# Editing a minibinder against an excinuclease ABC C subunit domain protein

The target is an excinuclease ABC C subunit domain protein from Cyanobacteriota.

Target sequence: MPESIQQEAQAIVDSLAFIPFQDCIALSKEFRELPMSAGIYAVKHRTLGILYIGKTRTLRDRFRSGHKALLWAFIEELKVTDIRIAFYQLDFIQWIQLSSELESLIIQAINPPYNVRIPARD

Starting binder sequence: MTEAERRAHRARSERKLDEYANQFVELGLDIEESGSEARVAELTAEFDEVVREGKELIIAWLRN

Backbone model:
């Protein structure tokens, strides 16, 4: 196990950043390639890099219900085919105990442009 | 406006934004799949309308 939550957060940063774009999950109408598990995810652009970092209890449902980062990408005239999703799955204990701090640390490390434009949910 | 009414308004706005995000993905994929210039023009016009409406809705949502 990582010695600290900071080490775990950095491992997730590396995982999300190093997944090649072509191996990330393409956008689709039902997002069936995303698992039903909890996780931390990145909305990635082919050339701009990671646009948004978030966490969710259920990766597939988060995107099937609609995501404001995708709308914002569209407002900025990015192509749907140039956007894919990378994710890091969290087990139940990680989700309950660590997910909020992990998300915060990962956002601080990556500083994705859309996270400052899309306020956190209440 | 009461606090409860404000929360309900925010929730409605958030659902509407999510619906537009889904329309964006569906229209963008349909445009990519189209083989007809007339169909592409038709889808692009609808796409631009969704963007315009979504931009207006996001501005309103940010004021809450």

All structures and binding effects described here are predicted by computation, and none has been measured in a laboratory.

## Around target F74, V80 and L27

Q: Binder F47, in helix 2, rests against target F74. Is the F47W variant predicted to be a weaker or stronger partner for the target?

A: Apparently neither. The tryptophan only grazes target F74, so its larger ring seems to add no useful packing. The parent sequence, meaning the best design so far, remains the starting one.

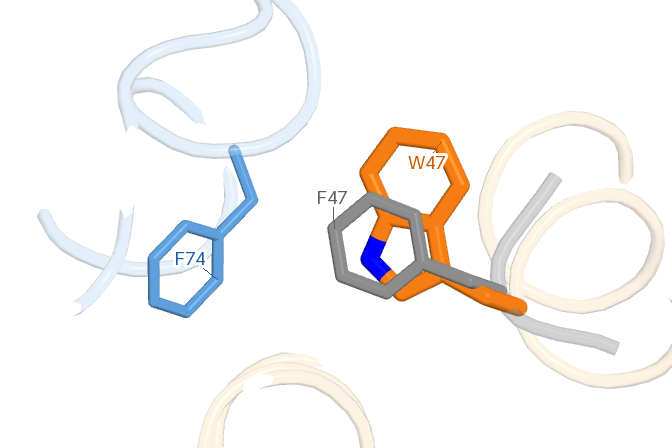
F47W beside target F74, with the old side chain in gray, the new one in orange and the target in blue. Each close-up shows one of several predicted models, with close polar atoms joined by dashes; the text goes by what most predictions agree on, which may be fewer bonds.

Q: Binder G28, in helix 1, lies just within reach of target V80. Does the G28Y variant retain less predicted affinity than the parent sequence?

A: Yes, it retains less. The variant cannot be placed reliably on the target, so its contacts are unknown. A bulky ring may be hard to fit where glycine has only a hydrogen. Glycine stays.

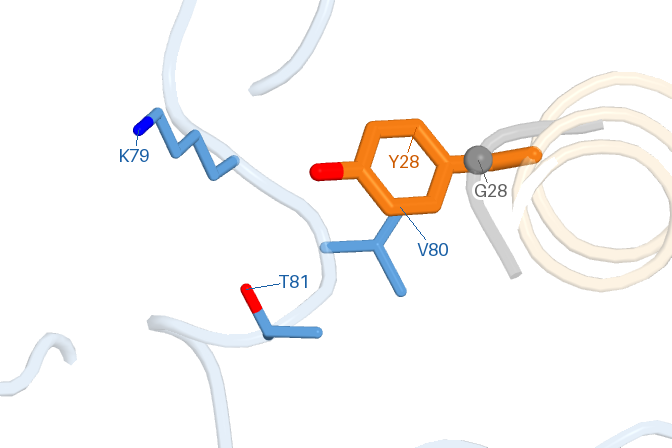
G28Y with target K79, V80 and T81.

Q: Binder V25, in helix 1, touches L27 in a target loop. What happens to predicted affinity when V25A is introduced?

A: Affinity falls sharply, and the modelled binding position is uncertain. Alanine lacks valine's two methyl branches, so it probably leaves a hydrophobic space underfilled. The edit is dropped.

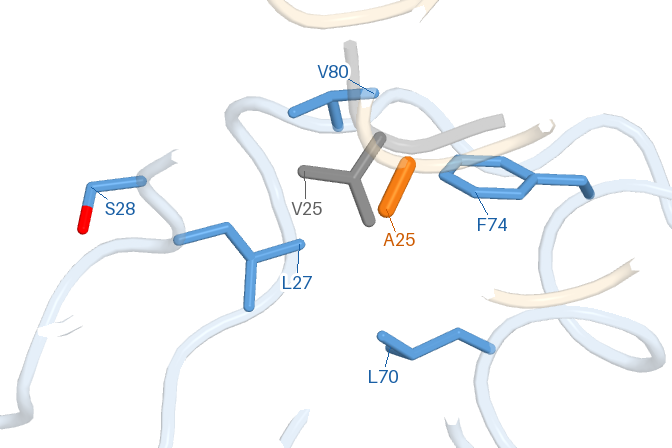
V25A among target L27, S28, L70, F74 and V80.

Q: Binder E32, late in helix 1, lies against T81 in a target loop. Is the E32F variant a weaker or stronger partner in the predictions?

A: Neither, it appears, and the parent sequence stands. Phenylalanine also meets target T81, suggesting that this contact needs no charge. Binder V25 loses touch with target L27 at no evident net cost, so that contact alone may not explain the previous step.

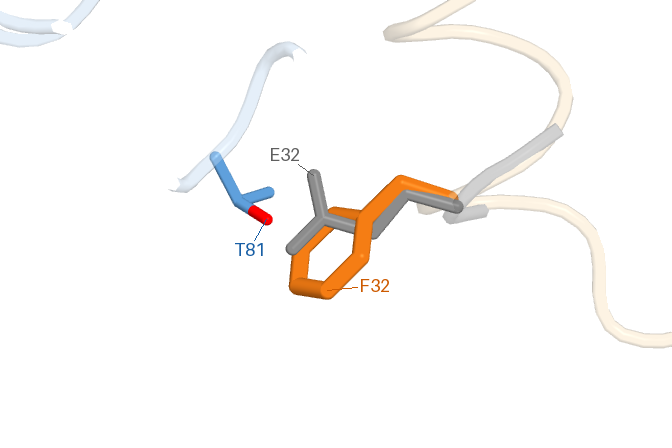
E32F next to target T81.

## From target W72 to L27 and K68

Q: Binder I59, in helix 2, has no consistent contact with the target. Does the I59L variant retain less computed affinity than the parent sequence?

A: No, it holds more. Leucine reaches W72 on a target helix. It is the same size as isoleucine but branches farther from the backbone, which may bring its methyl groups onto the indole ring. Leucine also tends to suit helices better. I59L is carried forward.

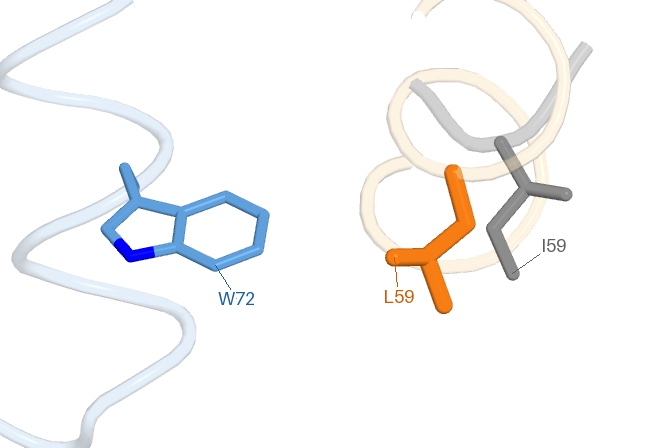
I59L next to target W72.

Q: Binder V25 now touches both L27 and F74 of the target. What happens to modelled affinity when V25S is introduced?

A: Affinity falls steeply, and no trustworthy bound arrangement emerges. Serine is both smaller and more polar than valine. Together with the alanine result, this suggests that the site needs enough nonpolar bulk to fill it. Valine stays.

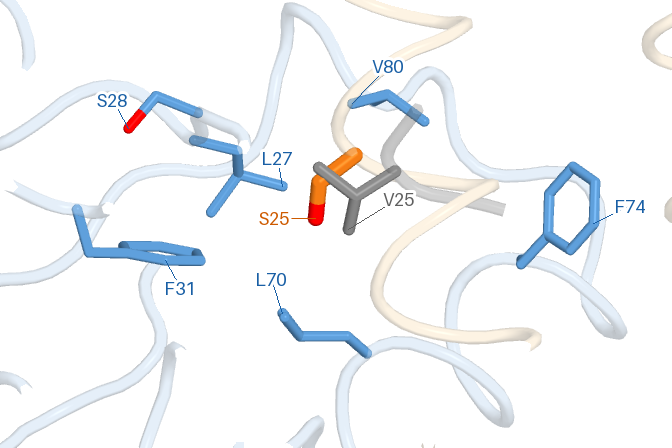
V25S among target L27, S28, F31, L70, F74 and V80.

Q: Binder E14, in helix 1, leans on target K68. Is the E14S variant expected to be a weaker or stronger partner?

A: Much stronger, it appears. Serine hydrogen bonds to target K68 through both its side chain and its backbone. Glutamate looks like the natural match for lysine, yet it forms no salt bridge here. The shorter residue probably lets the lysine approach the binder's backbone. E14S joins the parent sequence.

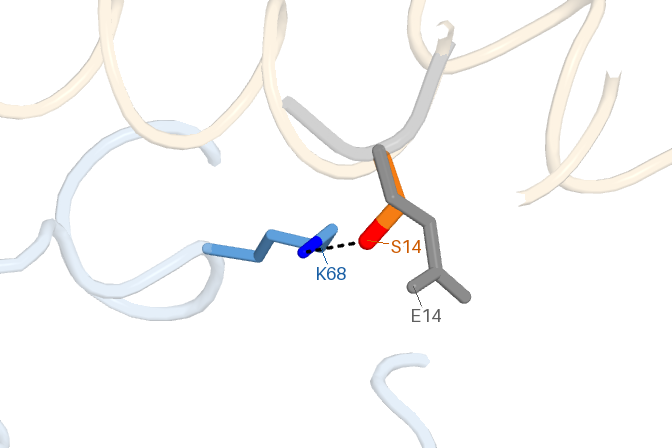
E14S beside target K68.

## The target helix from K68 to F74

Q: Binder F24, in helix 1, sits against target L71 and F74. Does the F24L variant retain less predicted affinity than the parent sequence?

A: No, it holds far more. Leucine keeps the contact with target F74 and gives up L71, while binder V51, on the other helix, gains a contact with target I75. Removing the rigid ring may let both helices settle more snugly. F24L is kept, so the parent sequence now carries E14S+F24L+I59L.

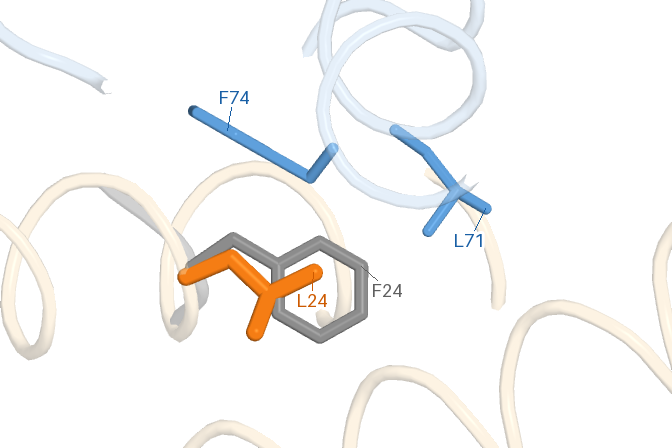
F24L with target L71 and F74.

Q: Binder S14 hydrogen bonds to target K68. What happens to computed affinity when S14K is introduced?

A: Affinity falls. The new lysine lies along target K68 and bonds to the backbone of target D122, but the hydrogen bonds to K68 vanish, and binder L62 leaves target R117. Long side chains of either charge fare worse than serine here, which points to the value of its short-range hydrogen bonding. Serine stays.

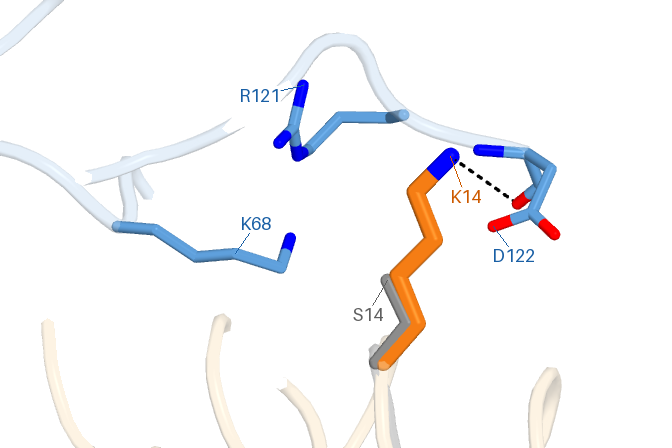
S14K with target K68, R121 and D122.

Q: Binder F47 still meets target F74 from helix 2. Is the F47L variant modelled as a weaker or stronger partner?

A: Apparently neither. Leucine also touches target F74, although binder V25 no longer does. With phenylalanine, tryptophan and leucine faring alike, this position seems to accept a range of hydrophobic shapes. The parent sequence is unchanged.

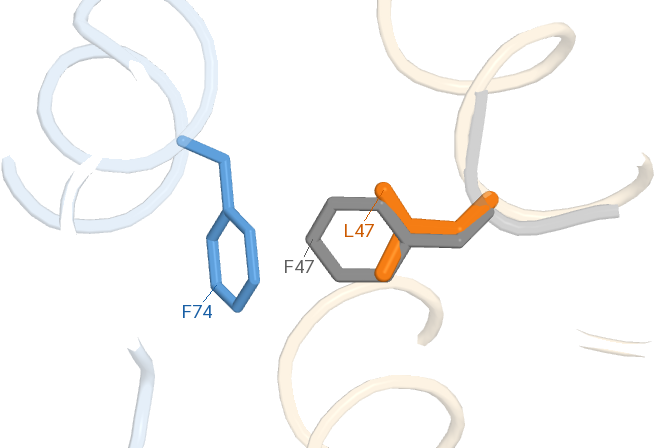
F47L beside target F74.

Q: Binder A21, in helix 1, nestles against target H67 and L71. Does the A21T variant retain less predicted affinity than the parent sequence?

A: No, it retains about the same. Threonine keeps target L71 and exchanges H67 for L70. There appears to be room for a slightly larger side chain, but the exchange brings no clear benefit, and alanine remains.

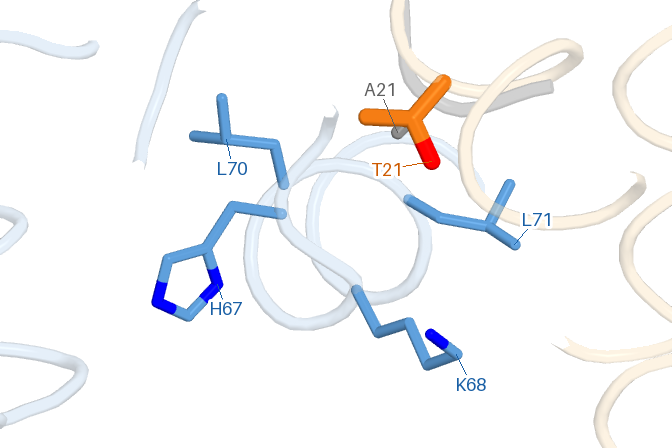
A21T among target H67, K68, L70 and L71.

## The target loop at V80 and T81

Q: Binder E32 contacts target T81 from helix 1. What happens to expected affinity when E32D is introduced?

A: Affinity holds steady. Aspartate keeps the charge on a shorter side chain and still reaches target T81. Since phenylalanine is also tolerated, this contact probably depends little on side-chain chemistry. The edit is not adopted.

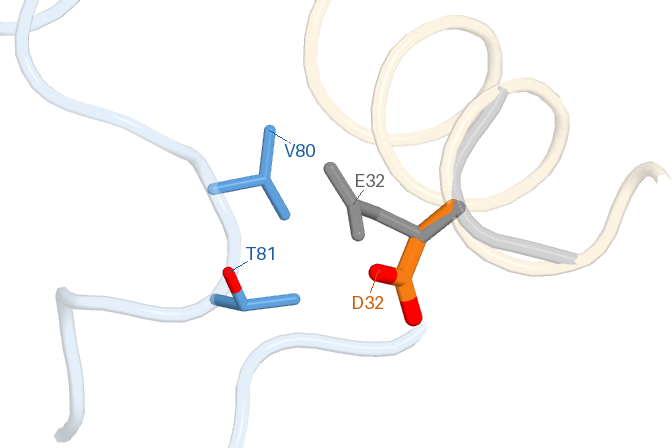
E32D with target V80 and T81.

Q: Binder G28, a helical turn earlier, only brushes target V80. Is the G28F variant predicted to be a weaker or stronger partner?

A: Weaker, it appears. The ring reaches target V80 and T81, but binder L29 and E32 lose their respective contacts with those residues, and binder N22 loses its hydrogen bond to the backbone of target R64. In exchange, binder D18 bonds to the backbone of target K68, binder Y20 meets target L71, and binder L29 meets target K29. Such widespread change suggests that the ring pushes helix 1 into a less favorable position. Glycine stays.

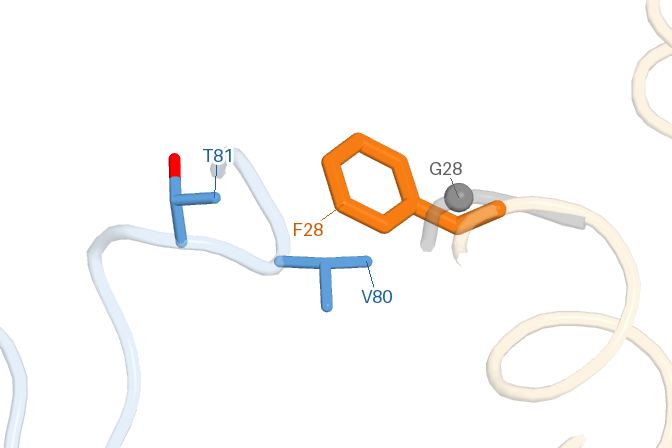
G28F with target V80 and T81.

## Binder helix 2

Q: Binder G54 makes only glancing contact with target L71 and I75. Does the G54M variant retain less modelled affinity than the parent sequence?

A: Yes, it retains far less. Methionine presses against both residues, but binder V51, L59 and L62 part from target I75, W72 and R117, respectively. The added side chain probably acts as a wedge, making local contacts while lifting the helix away. The edit is dropped.

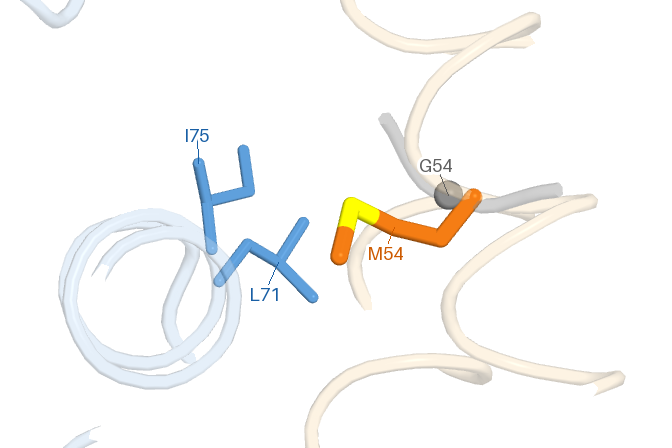
G54M with target L71 and I75.

Q: Binder L59 lies against target W72. What happens to predicted affinity when L59Y is introduced?

A: Affinity holds roughly steady. Tyrosine keeps that contact, binder L62 moves from target R117 to W72, and binder Y20 picks up target L71. Reaching the tryptophan, which isoleucine does not reliably do, may matter more than whether the side chain is aromatic. Leucine remains.

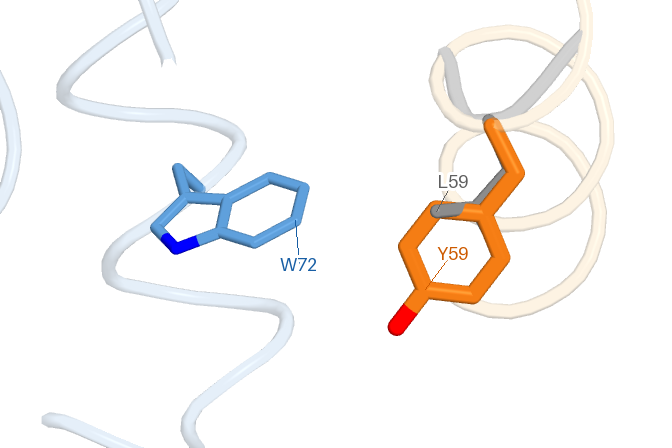
L59Y beside target W72.

Q: Binder W61, near the end of helix 2, touches target K68 and P119. Is the W61Y variant computed to be a weaker or stronger partner?

A: Neither, it seems. The smaller ring keeps target K68 and loses P119, while binder Y20 gains target L71. Either the proline contact contributes little or the new contact offsets its loss. The parent sequence keeps tryptophan.

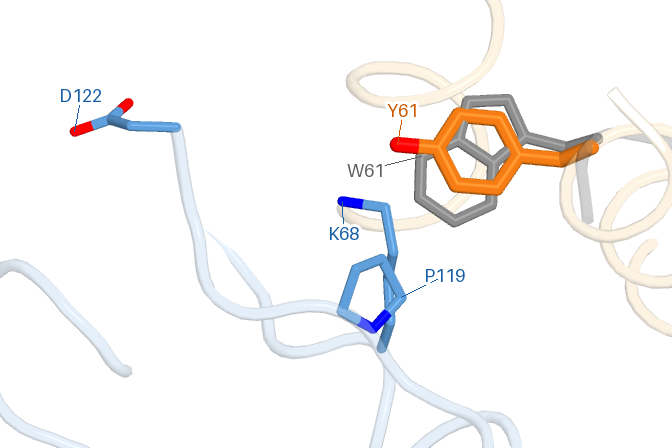
W61Y with target K68, P119 and D122.

## Across target F74, V80 and W72

Q: Binder L24, in helix 1, rests on target F74. Does the L24Y variant retain less predicted affinity than the parent sequence?

A: Yes, it retains much less. Tyrosine still touches target F74, but binder V51 loses target I75 and binder L62 loses target R117. The V51 contact is also missing with phenylalanine at position 24, supporting the idea that an aromatic ring here keeps helix 2 from settling. Leucine stays.

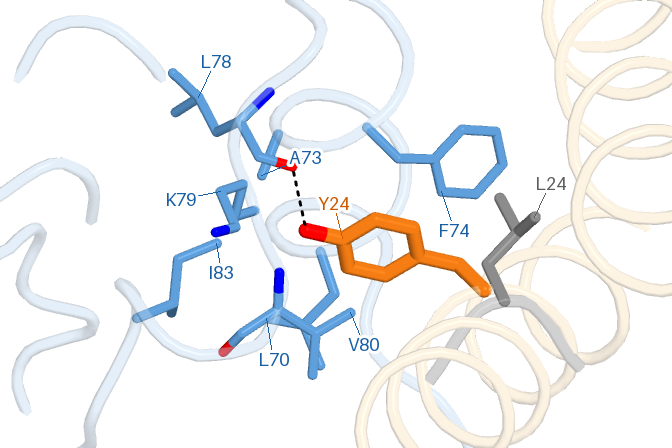
L24Y among target L70, A73, F74, L78, K79, V80 and I83.

Q: Binder G28 still skims target V80. What happens to modelled affinity when G28Y is introduced, this time alongside E14S+F24L+I59L?

A: Affinity falls. Tyrosine contacts target V80, and binder N22, L29 and E32 lose the same interactions as with G28F. Binder D18 again bonds to the backbone of target K68, and binder Y20 and A21 gain target L71 and L70, respectively. Both rings seem to displace helix 1 in much the same way, so glycine is retained.

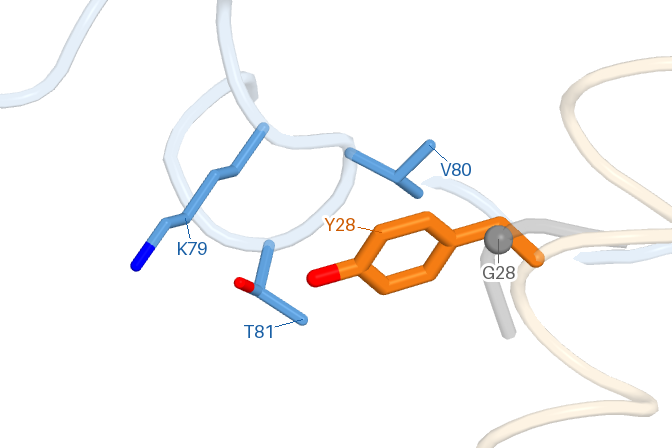
G28Y with target K79, V80 and T81.

Q: Binder I58, in helix 2, sits against target L71 and W72. Is the I58L variant expected to be a weaker or stronger partner?

A: Apparently neither. Leucine keeps both contacts and adds target I118, while binder Y20 meets target L71. The contacts do not explain why these additions bring no gain. Unlike at position 59, isoleucine here already reaches the target, and it stays.

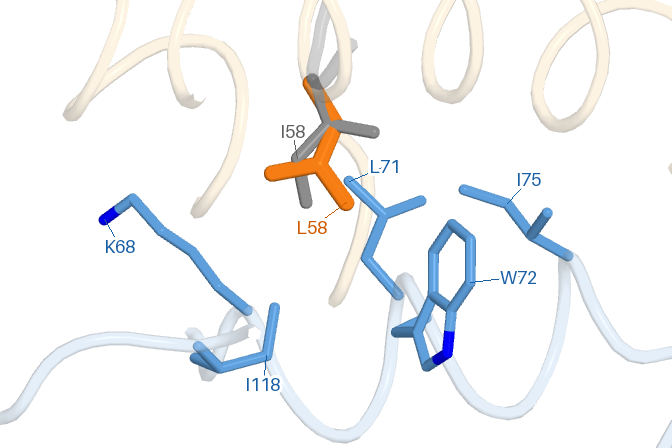
I58L among target K68, L71, W72, I75 and I118.

## The whole interface

The best design carries E14S+F24L+I59L. It is predicted to be a far better partner than the starting binder, and its interface is modelled with confidence.

Final binder sequence: MTEAERRAHRARSSRKLDEYANQLVELGLDIEESGSEARVAELTAEFDEVVREGKELILAWLRN

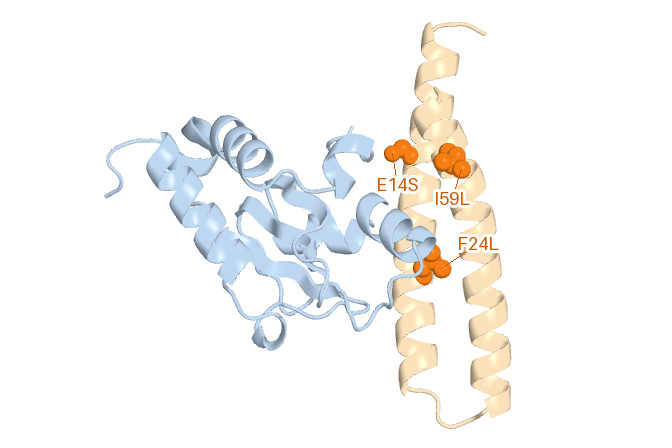
The whole final complex, with the target in pale blue, the binder in pale orange and the side chains of E14S+F24L+I59L as orange spheres.

The predictions favor medium-sized aliphatic side chains against the target's hydrophobic surface. On binder helix 1, V25 meets target L27 and F74, L24 meets F74, and L17 and A21 cover L71. On binder helix 2, V51 meets target I75, I58 meets L71 and W72, and position 59 needs a side chain that reaches W72, such as leucine or tyrosine.

Beside target K68, they favor a small hydrogen-bonding serine at binder position 14. Binder D18 and D30 form salt bridges with target K68 and K29, respectively, and binder N22 bonds to the backbone of target R64, although no step edits these residues, or binder L17 and V51. Binder positions 21, 32, 47, 58 and 61 tolerate the alternatives tried without clear gain.

The binder edits to avoid, according to the predictions, are shrinking V25, placing an aromatic ring at 24, using a long charged side chain at 14, and adding bulk at G28 or G54, where glycine appears to let the helices lie close to the target.